The target is a MIP18 family-like domain-containing protein, with this sequence: MVTVDEVTRELEKVVDPEIGLPITEMHLVDEIDIKEDGILFIRYHLTAPFCPPIFAEDIGMNIRQLTSKLDGVKKVTVILHGHALANEINQRVNPDYTPPPSP

The binder is a nanobody, which starts as: DVQLQASGGGSVQAGGSLRLSCVASQNILDMTFIGWYRQVPGSQRERVALILNHGIDYAGSVEGRFTISRDNAKNSIYLQMNNLKPEDSAVYYCRAYYNRGYWGQGTQVTVSS

Predicted starting complex, target first:
Amino acid sequence: MVTVDEVTRELEKVVDPEIGLPITEMHLVDEIDIKEDGILFIRYHLTAPFCPPIFAEDIGMNIRQLTSKLDGVKKVTVILHGHALANEINQRVNPDYTPPPSP
Amino acid sequence: DVQLQASGGGSVQAGGSLRLSCVASQNILDMTFIGWYRQVPGSQRERVALILNHGIDYAGSVEGRFTISRDNAKNSIYLQMNNLKPEDSAVYYCRAYYNRGYWGQGTQVTVSS
Repeated sequence: MVTVDEVTRELEKVVDPEIGLPITEMHLVDEIDIKEDGILFIRYHLTAPFCPPIFAEDIGMNIRQLTSKLDGVKKVTVILHGHALANEINQRVNPDYTPPPSP
Repeated sequence: DVQLQASGGGSVQAGGSLRLSCVASQNILDMTFIGWYRQVPGSQRERVALILNHGIDYAGSVEGRFTISRDNAKNSIYLQMNNLKPEDSAVYYCRAYYNRGYWGQGTQVTVSS
């Protein structure tokens, strides 16, 4: 079973290009949830709600790609929150993402 | 360690063009990002253009005028700078992130009116 330490080690390779520091050092990772069947959920935020969307997407893609390579991981869902375009970015980062229903 | 060697700076008239080059000592496909920053004396370095794993970013002030590109066989990136303005005058630095951030030596760009 993959551990939080193994996941965190991969996340240390993910850098916010605007700041130039690992997202773990910047405390941008809010949740790492590891299920028994190898399903991984990771939630993150950025320093501002209007950070360039291309950086937000790049970070999310890097998180998913690096953690998906860990032994015992079958699926990774990476959720950005607090960003103005979070739903759009989450759709691009996660192939099966379904945004919350509109009113 | 990553070594970055920038070149191609010079003086041009407003409206002119320059092309900057940066050669890296490591495979540029292994870098989290690589690109160009610039600095005017008395100011902080500002981002100009970055190649990311999943896209290319330009500062708003240069979008449409500057184009970043790469040649993986030569381990190089380039900045094509068109329609240069006096405000573009700065020292241009190549930067890459591999296991940490690395800076190249600057190359001076001077645009006269």

The site combines a target loop around V15 and P17 with a helical surface carrying I54, F55, D58, M61, N62 and Q65. The nanobody's CDR1 and CDR3 meet the loop, while its CDR2 lies against the helix. Residues are numbered sequentially along each chain, not by an antibody scheme. Every structure and binding outcome here is computed, and none is measured.

The binder's G55, in CDR2, grazes the target's I54. Relative to the starting design, would G55A be expected to raise or lower binding? Lower it sharply, most likely. No reliable pose emerges, perhaps because the loop needs a backbone shape that glycine adopts most easily.

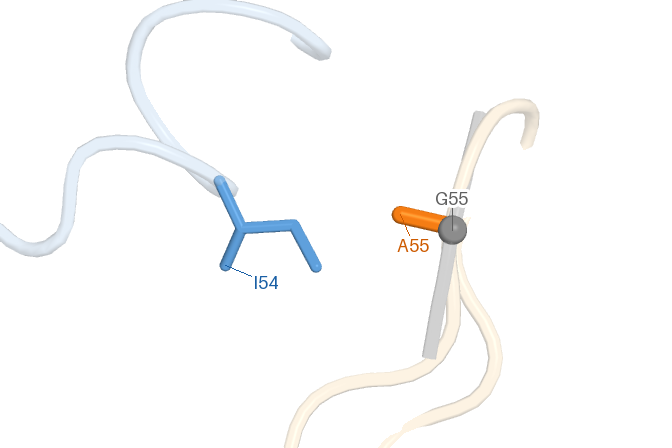
G55A beside the target's I54, with the old side chain gray, the new one orange and target residues blue. Dashes in these pictures mark polar contacts in a single prediction; the description keeps to bonds found in a majority of the models.

In CDR1, F33 rests on the target's P17, while CDR2's D57 lies against the target's I54 and F55. Is F33Y + D57Y predicted to be the better binder? Yes, and it becomes the running best. Y33 keeps P17 and adds packing on the target's V15, plus hydrogen bonds to its backbone and to D58 and N62. Y57 extends to the target's P52, and framework R47 gains a salt bridge with the target's E18. Both tyrosines plausibly suit their surroundings, but their shares are not separated here.

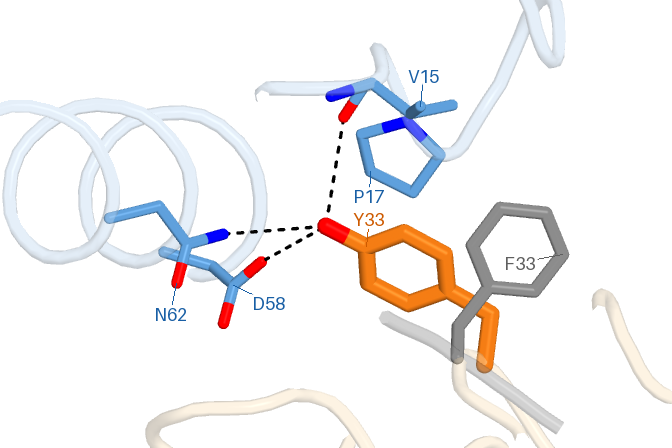
F33Y with the target's V15, P17, D58 and N62.

Y97, in CDR3, leans on the target's V15. Is the Y97Q variant expected to hold on as well as before? Yes, and even better, so it is carried forward. Glutamine keeps V15, reaches the target's G20 and hydrogen-bonds to its backbone. A flexible amide probably suits this loop edge better than a rigid ring.

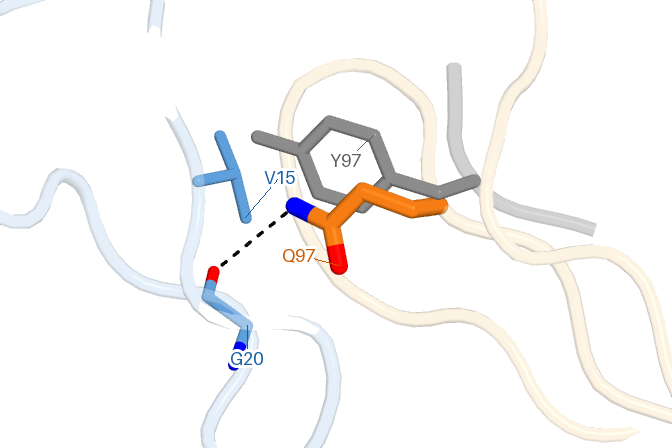
Y97Q with the target's V15 and G20.

CDR2's I56 only brushes the target's I54. Would I56A change modelled binding? Yes, it weakens. Alanine still brushes I54, but the binder's Y33, N53 and H54 lose their hydrogen bonds to the target's N62, despite gains at D58 and Q65. Isoleucine may help position its neighbors.

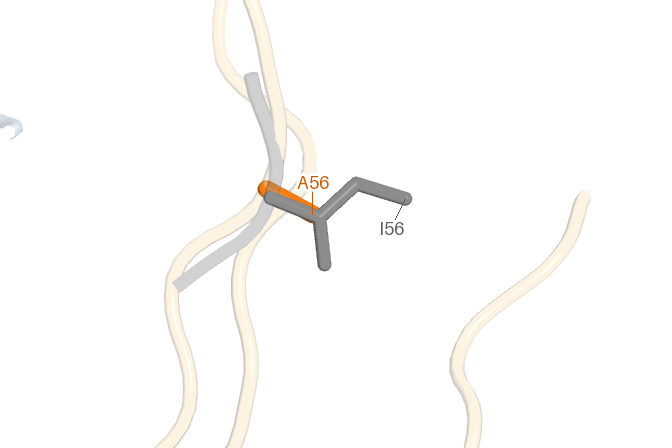
I56A, with no target residue close enough to draw.

CDR2's N53 hydrogen-bonds to the target's D58 and N62, and nearby G55 skims the target's I54. Is any benefit predicted from N53R + G55A? None; the pair is a severe liability. No convincing complex forms. G55A does that by itself, so little is learned about arginine.

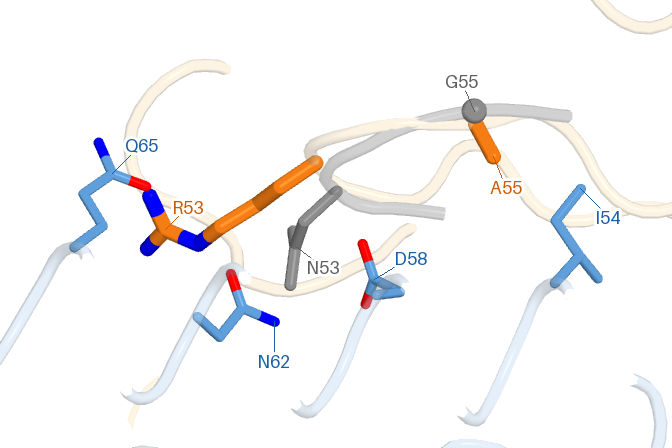
N53R + G55A with the target's I54, D58, N62 and Q65.

The binder's Q97 meets the target's V15 and G20, while G55 sits at the fringe of the target's I54. Does G55L + Q97R bring stronger predicted binding than the running best? No, far weaker, with no dependable pose. Losing glycine could be enough, though arginine may also disturb the bond to G20.

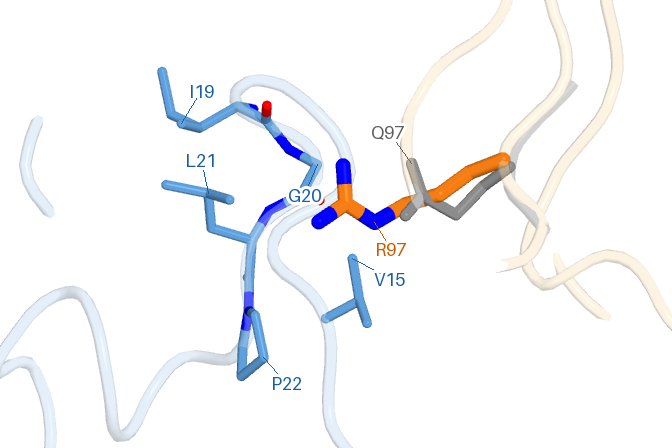
Q97R, laid onto the earlier design's pose, with the target's V15, I19, G20, L21 and P22.

G101, in CDR3, has no lasting contact with the target. Would G101L be expected to raise or lower binding? Raise it greatly, most likely, making this the running best. Leucine only grazes the target's E18 and I19, but framework Y37 now packs against E18 and hydrogen-bonds to it. The binder's Y33 gains packing on the target's D58 while losing its bond to V15. The benefit may be indirect, with leucine settling CDR3 and the neighboring framework.

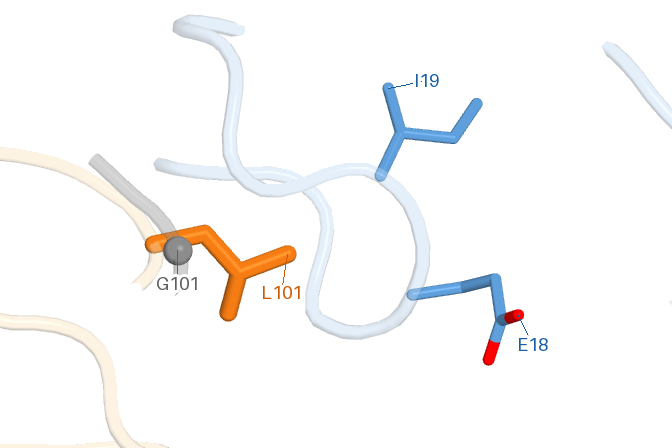
G101L with the target's E18 and I19.

CDR3's R95 hydrogen-bonds to the target's backbone at P17 and E18. Is R95I predicted to be the better binder? No, it is far worse. Isoleucine makes no lasting contact, and the binder's Y33 loses its bonds to the target's D58 and N62. Arginine's reach and hydrogen-bond donors probably anchor the target loop, which a short hydrocarbon cannot do.

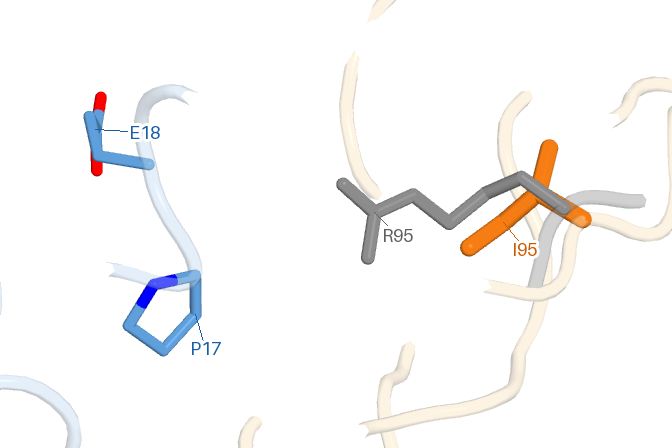
R95I with the target's P17 and E18.

CDR2's L52 nestles against the target's I54, F55 and D58, with I56 just touching that I54. Does L52Y + I56V hold on as well in the model? No, much less well. Tyrosine adds the target's P17 and valine's contact stays marginal, but framework Y37 and R47 lose packing on the target's E18, and R47 on its P52. The larger ring may shift the binder, although valine could contribute.

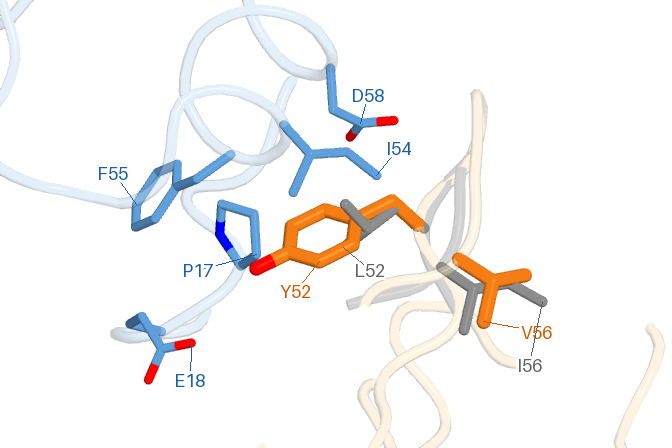
L52Y + I56V with the target's P17, E18, I54, F55 and D58.

L29, in CDR1, makes no consistent target contact. Would L29F leave predicted binding any different? Essentially no, and the running best stands. Phenylalanine also stays out of the interface, which probably explains the indifference.

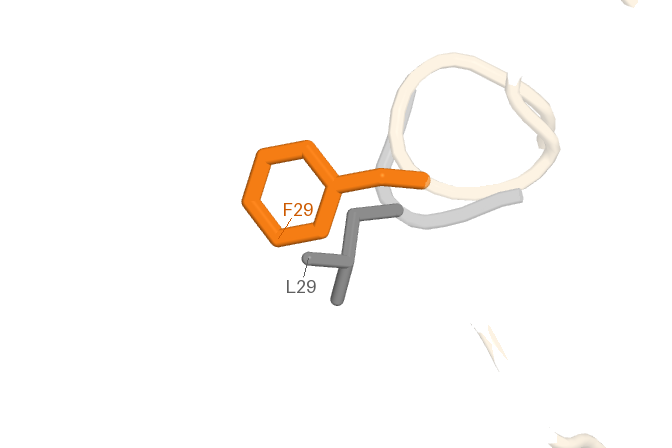
L29F, with no target residue near enough to draw.

The binder's Y57 covers the target's P52, I54 and F55, and G55 lightly touches that I54. Is any benefit expected from G55A + Y57E? None; it is a major liability. Both new residues pack on I54, but position 57 gives up P52 and F55, and framework packing on the target's E18 disappears. A carboxylate seems ill suited to this nonpolar patch, though G55A alone is already very costly.

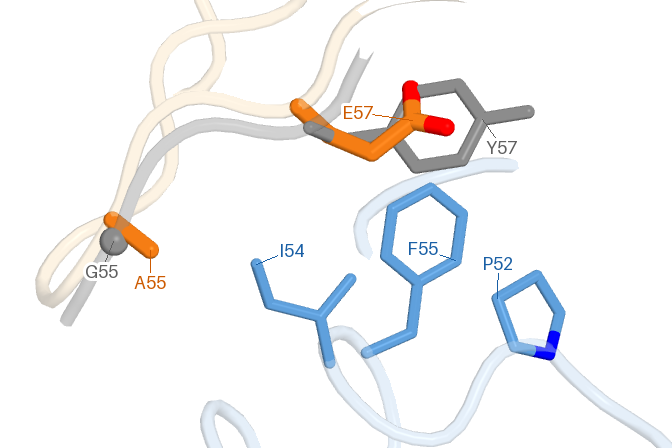
G55A + Y57E with the target's P52, I54 and F55.

CDR2's H54 packs on the target's D58 and M61 and hydrogen-bonds to D58 and N62, while the binder's R95 grips the target loop's backbone. Does H54M + R95L bring stronger computed binding? No, it falls steeply, and no trustworthy pose remains. Polar side chains vanish from both halves of the interface. Given R95I, losing arginine may suffice, leaving methionine's effect unknown.

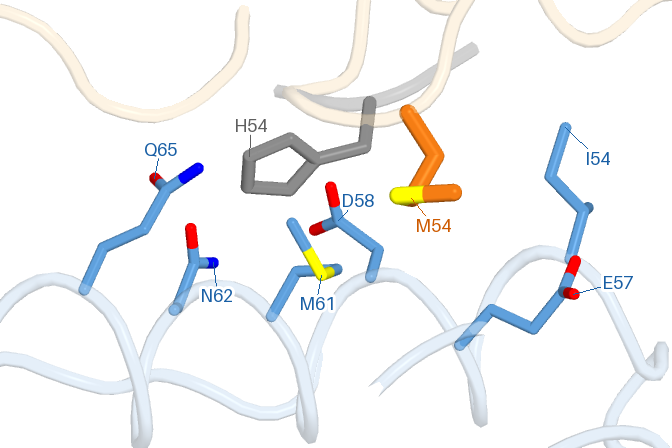
H54M with the target's I54, D58, M61, N62 and Q65.

The binder's Y33 rests on the target's V15, P17 and D58 and hydrogen-bonds to D58 and N62. Would Y33F be expected to raise or lower binding? Lower it substantially, most likely. Phenylalanine retains only P17, and framework Y37 lets go of the target's E18. Only a hydroxyl is removed, so that group probably ties the ring to the helix and steadies the wider interface.

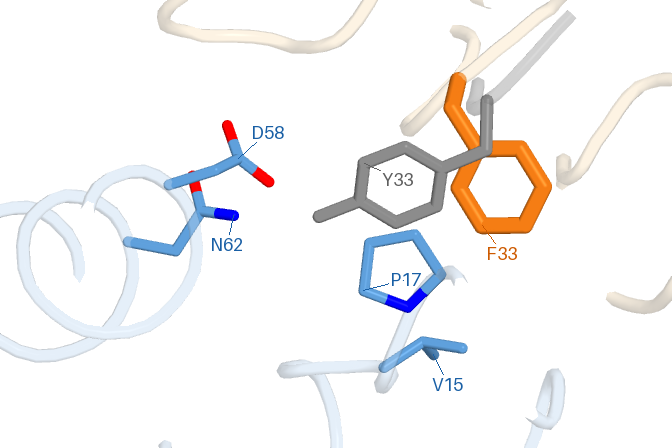
Y33F with the target's V15, P17, D58 and N62.

The binder's N53 bonds to the target's D58 and N62, while I56 skirts the target's I54. Is N53H + I56W predicted to be the better binder? No, it is worse. Histidine trades the N62 hydrogen bond for another to D58, and tryptophan's contact remains marginal. The binder's Y33 regains its bond to the target's V15. The lost N62 bond or the added bulk could be responsible.

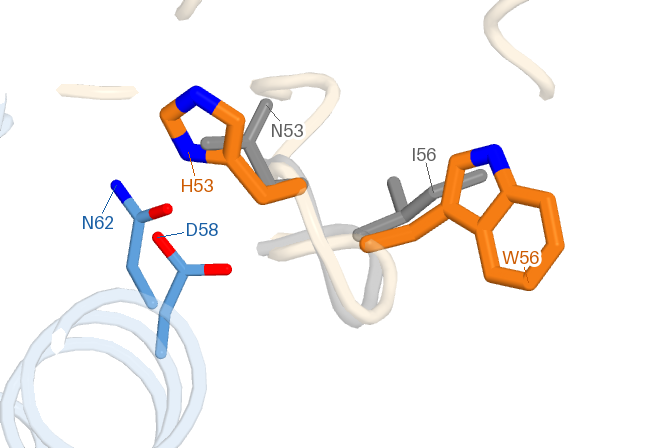
N53H + I56W with the target's D58 and N62.

CDR1's Y33 spans the target's loop and helix, from V15 and P17 to D58 and N62. Is Y33W expected to hold on as well? No, far less well. Tryptophan keeps only P17, and the binder's Y37, R47 and R95 each lose contacts with the target's E18. As with phenylalanine, an aromatic ring without tyrosine's hydroxyl seems insufficient.

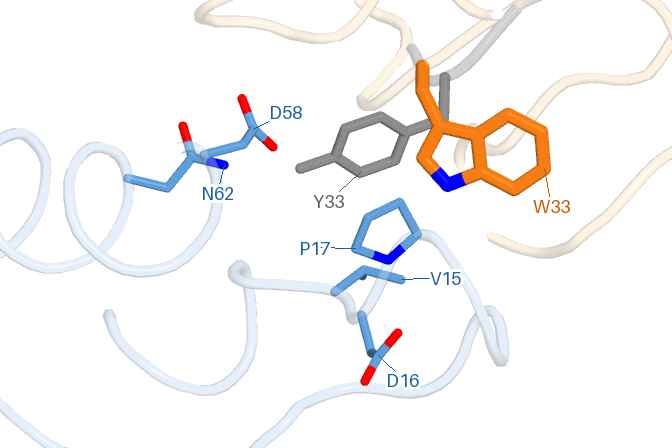
Y33W with the target's V15, D16, P17, D58 and N62.

CDR2's L50 sits against the target's F55, and N53 engages the target's D58 and N62. Would L50F + N53R alter predicted binding? Yes, it becomes much weaker. Phenylalanine keeps F55, but arginine drops the hydrogen bond to N62 and forms no salt bridge with D58. Framework Y37 also loses packing on the target's E18. Either larger side chain may fit poorly.

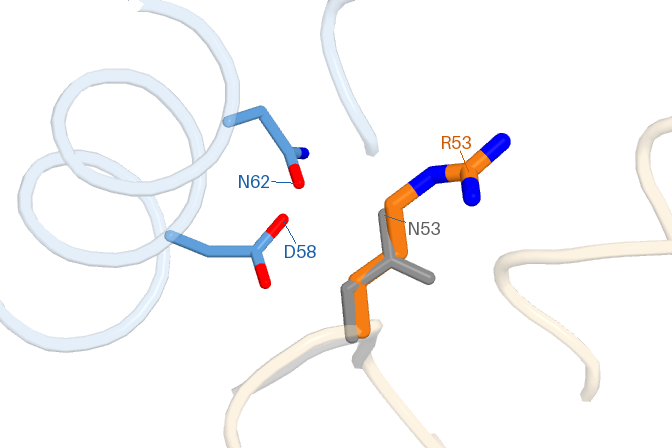
N53R with the target's D58 and N62.

The binder's L50 and L52 both press on the target's F55, with L52 also meeting I54 and D58. Is any benefit predicted from L50Q + L52R? None; the pair is a heavy liability. No credible pose is found, probably because polar and charged groups replace the leucines covering a hydrophobic patch. Their separate effects are unknown.

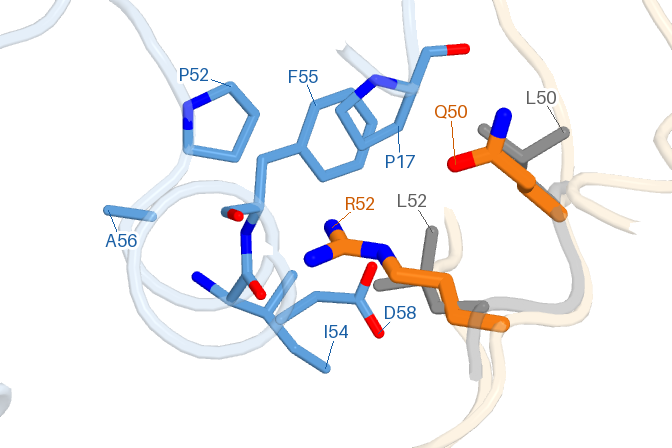
L50Q + L52R, laid onto the earlier design's pose, with the target's P17, P52, I54, F55 and D58.

CDR2's Y57 lies across the target's P52, I54 and F55. Does Y57F bring stronger predicted binding? No, it roughly matches the running best, which stays. Phenylalanine keeps the same contacts, suggesting that here, unlike at binder position 33, the ring matters and the hydroxyl is dispensable.

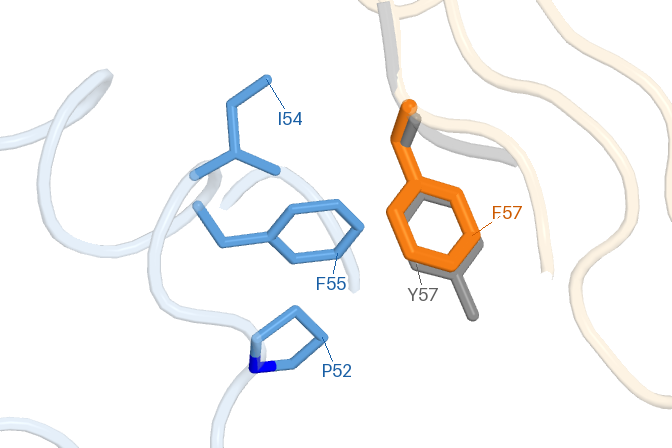
Y57F with the target's P52, I54 and F55.

The best design overall is F33Y + D57Y + Y97Q + G101L, predicted to bind far better than the start and with a confidently modelled interface: DVQLQASGGGSVQAGGSLRLSCVASQNILDMTYIGWYRQVPGSQRERVALILNHGIYYAGSVEGRFTISRDNAKNSIYLQMNNLKPEDSAVYYCRAQYNRLYWGQGTQVTVSS

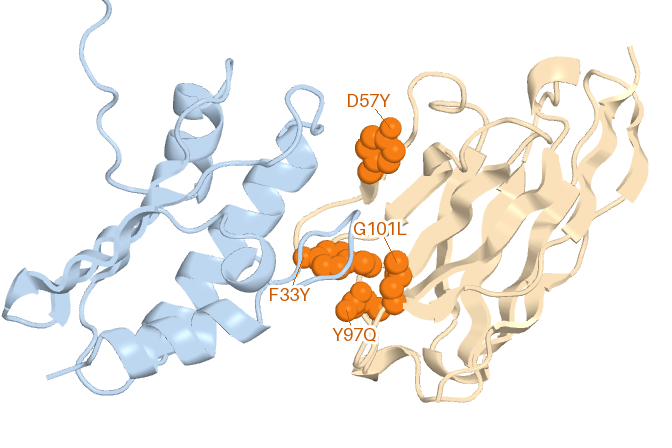
The final complex, with the target pale blue, the binder pale orange and side chains that differ from the start as orange spheres.

The predictions favor a binder that covers the target's nonpolar P52, I54 and F55 while hydrogen-bonding to its helix and loop. On the binder, that means leucines at 50 and 52, with tyrosine or phenylalanine at 57. Position 33 wants tyrosine, whose hydroxyl reaches the target's D58 and N62, alongside the binder's N53 and H54. Against the target loop, the predictions favor the binder's R95 and Q97 as backbone partners, framework Y37 and R47 around the target's E18, and leucine nearby at 101.

They disfavor replacing the binder's G55 or trimming I56 to alanine, however slight those residues' contacts look, as well as removing the hydroxyl at 33 or making 95 hydrophobic. Larger or more polar residues at 50 and 52, bulkier ones at 53 and glutamate at 57 also look best avoided, although that evidence comes only from paired mutations.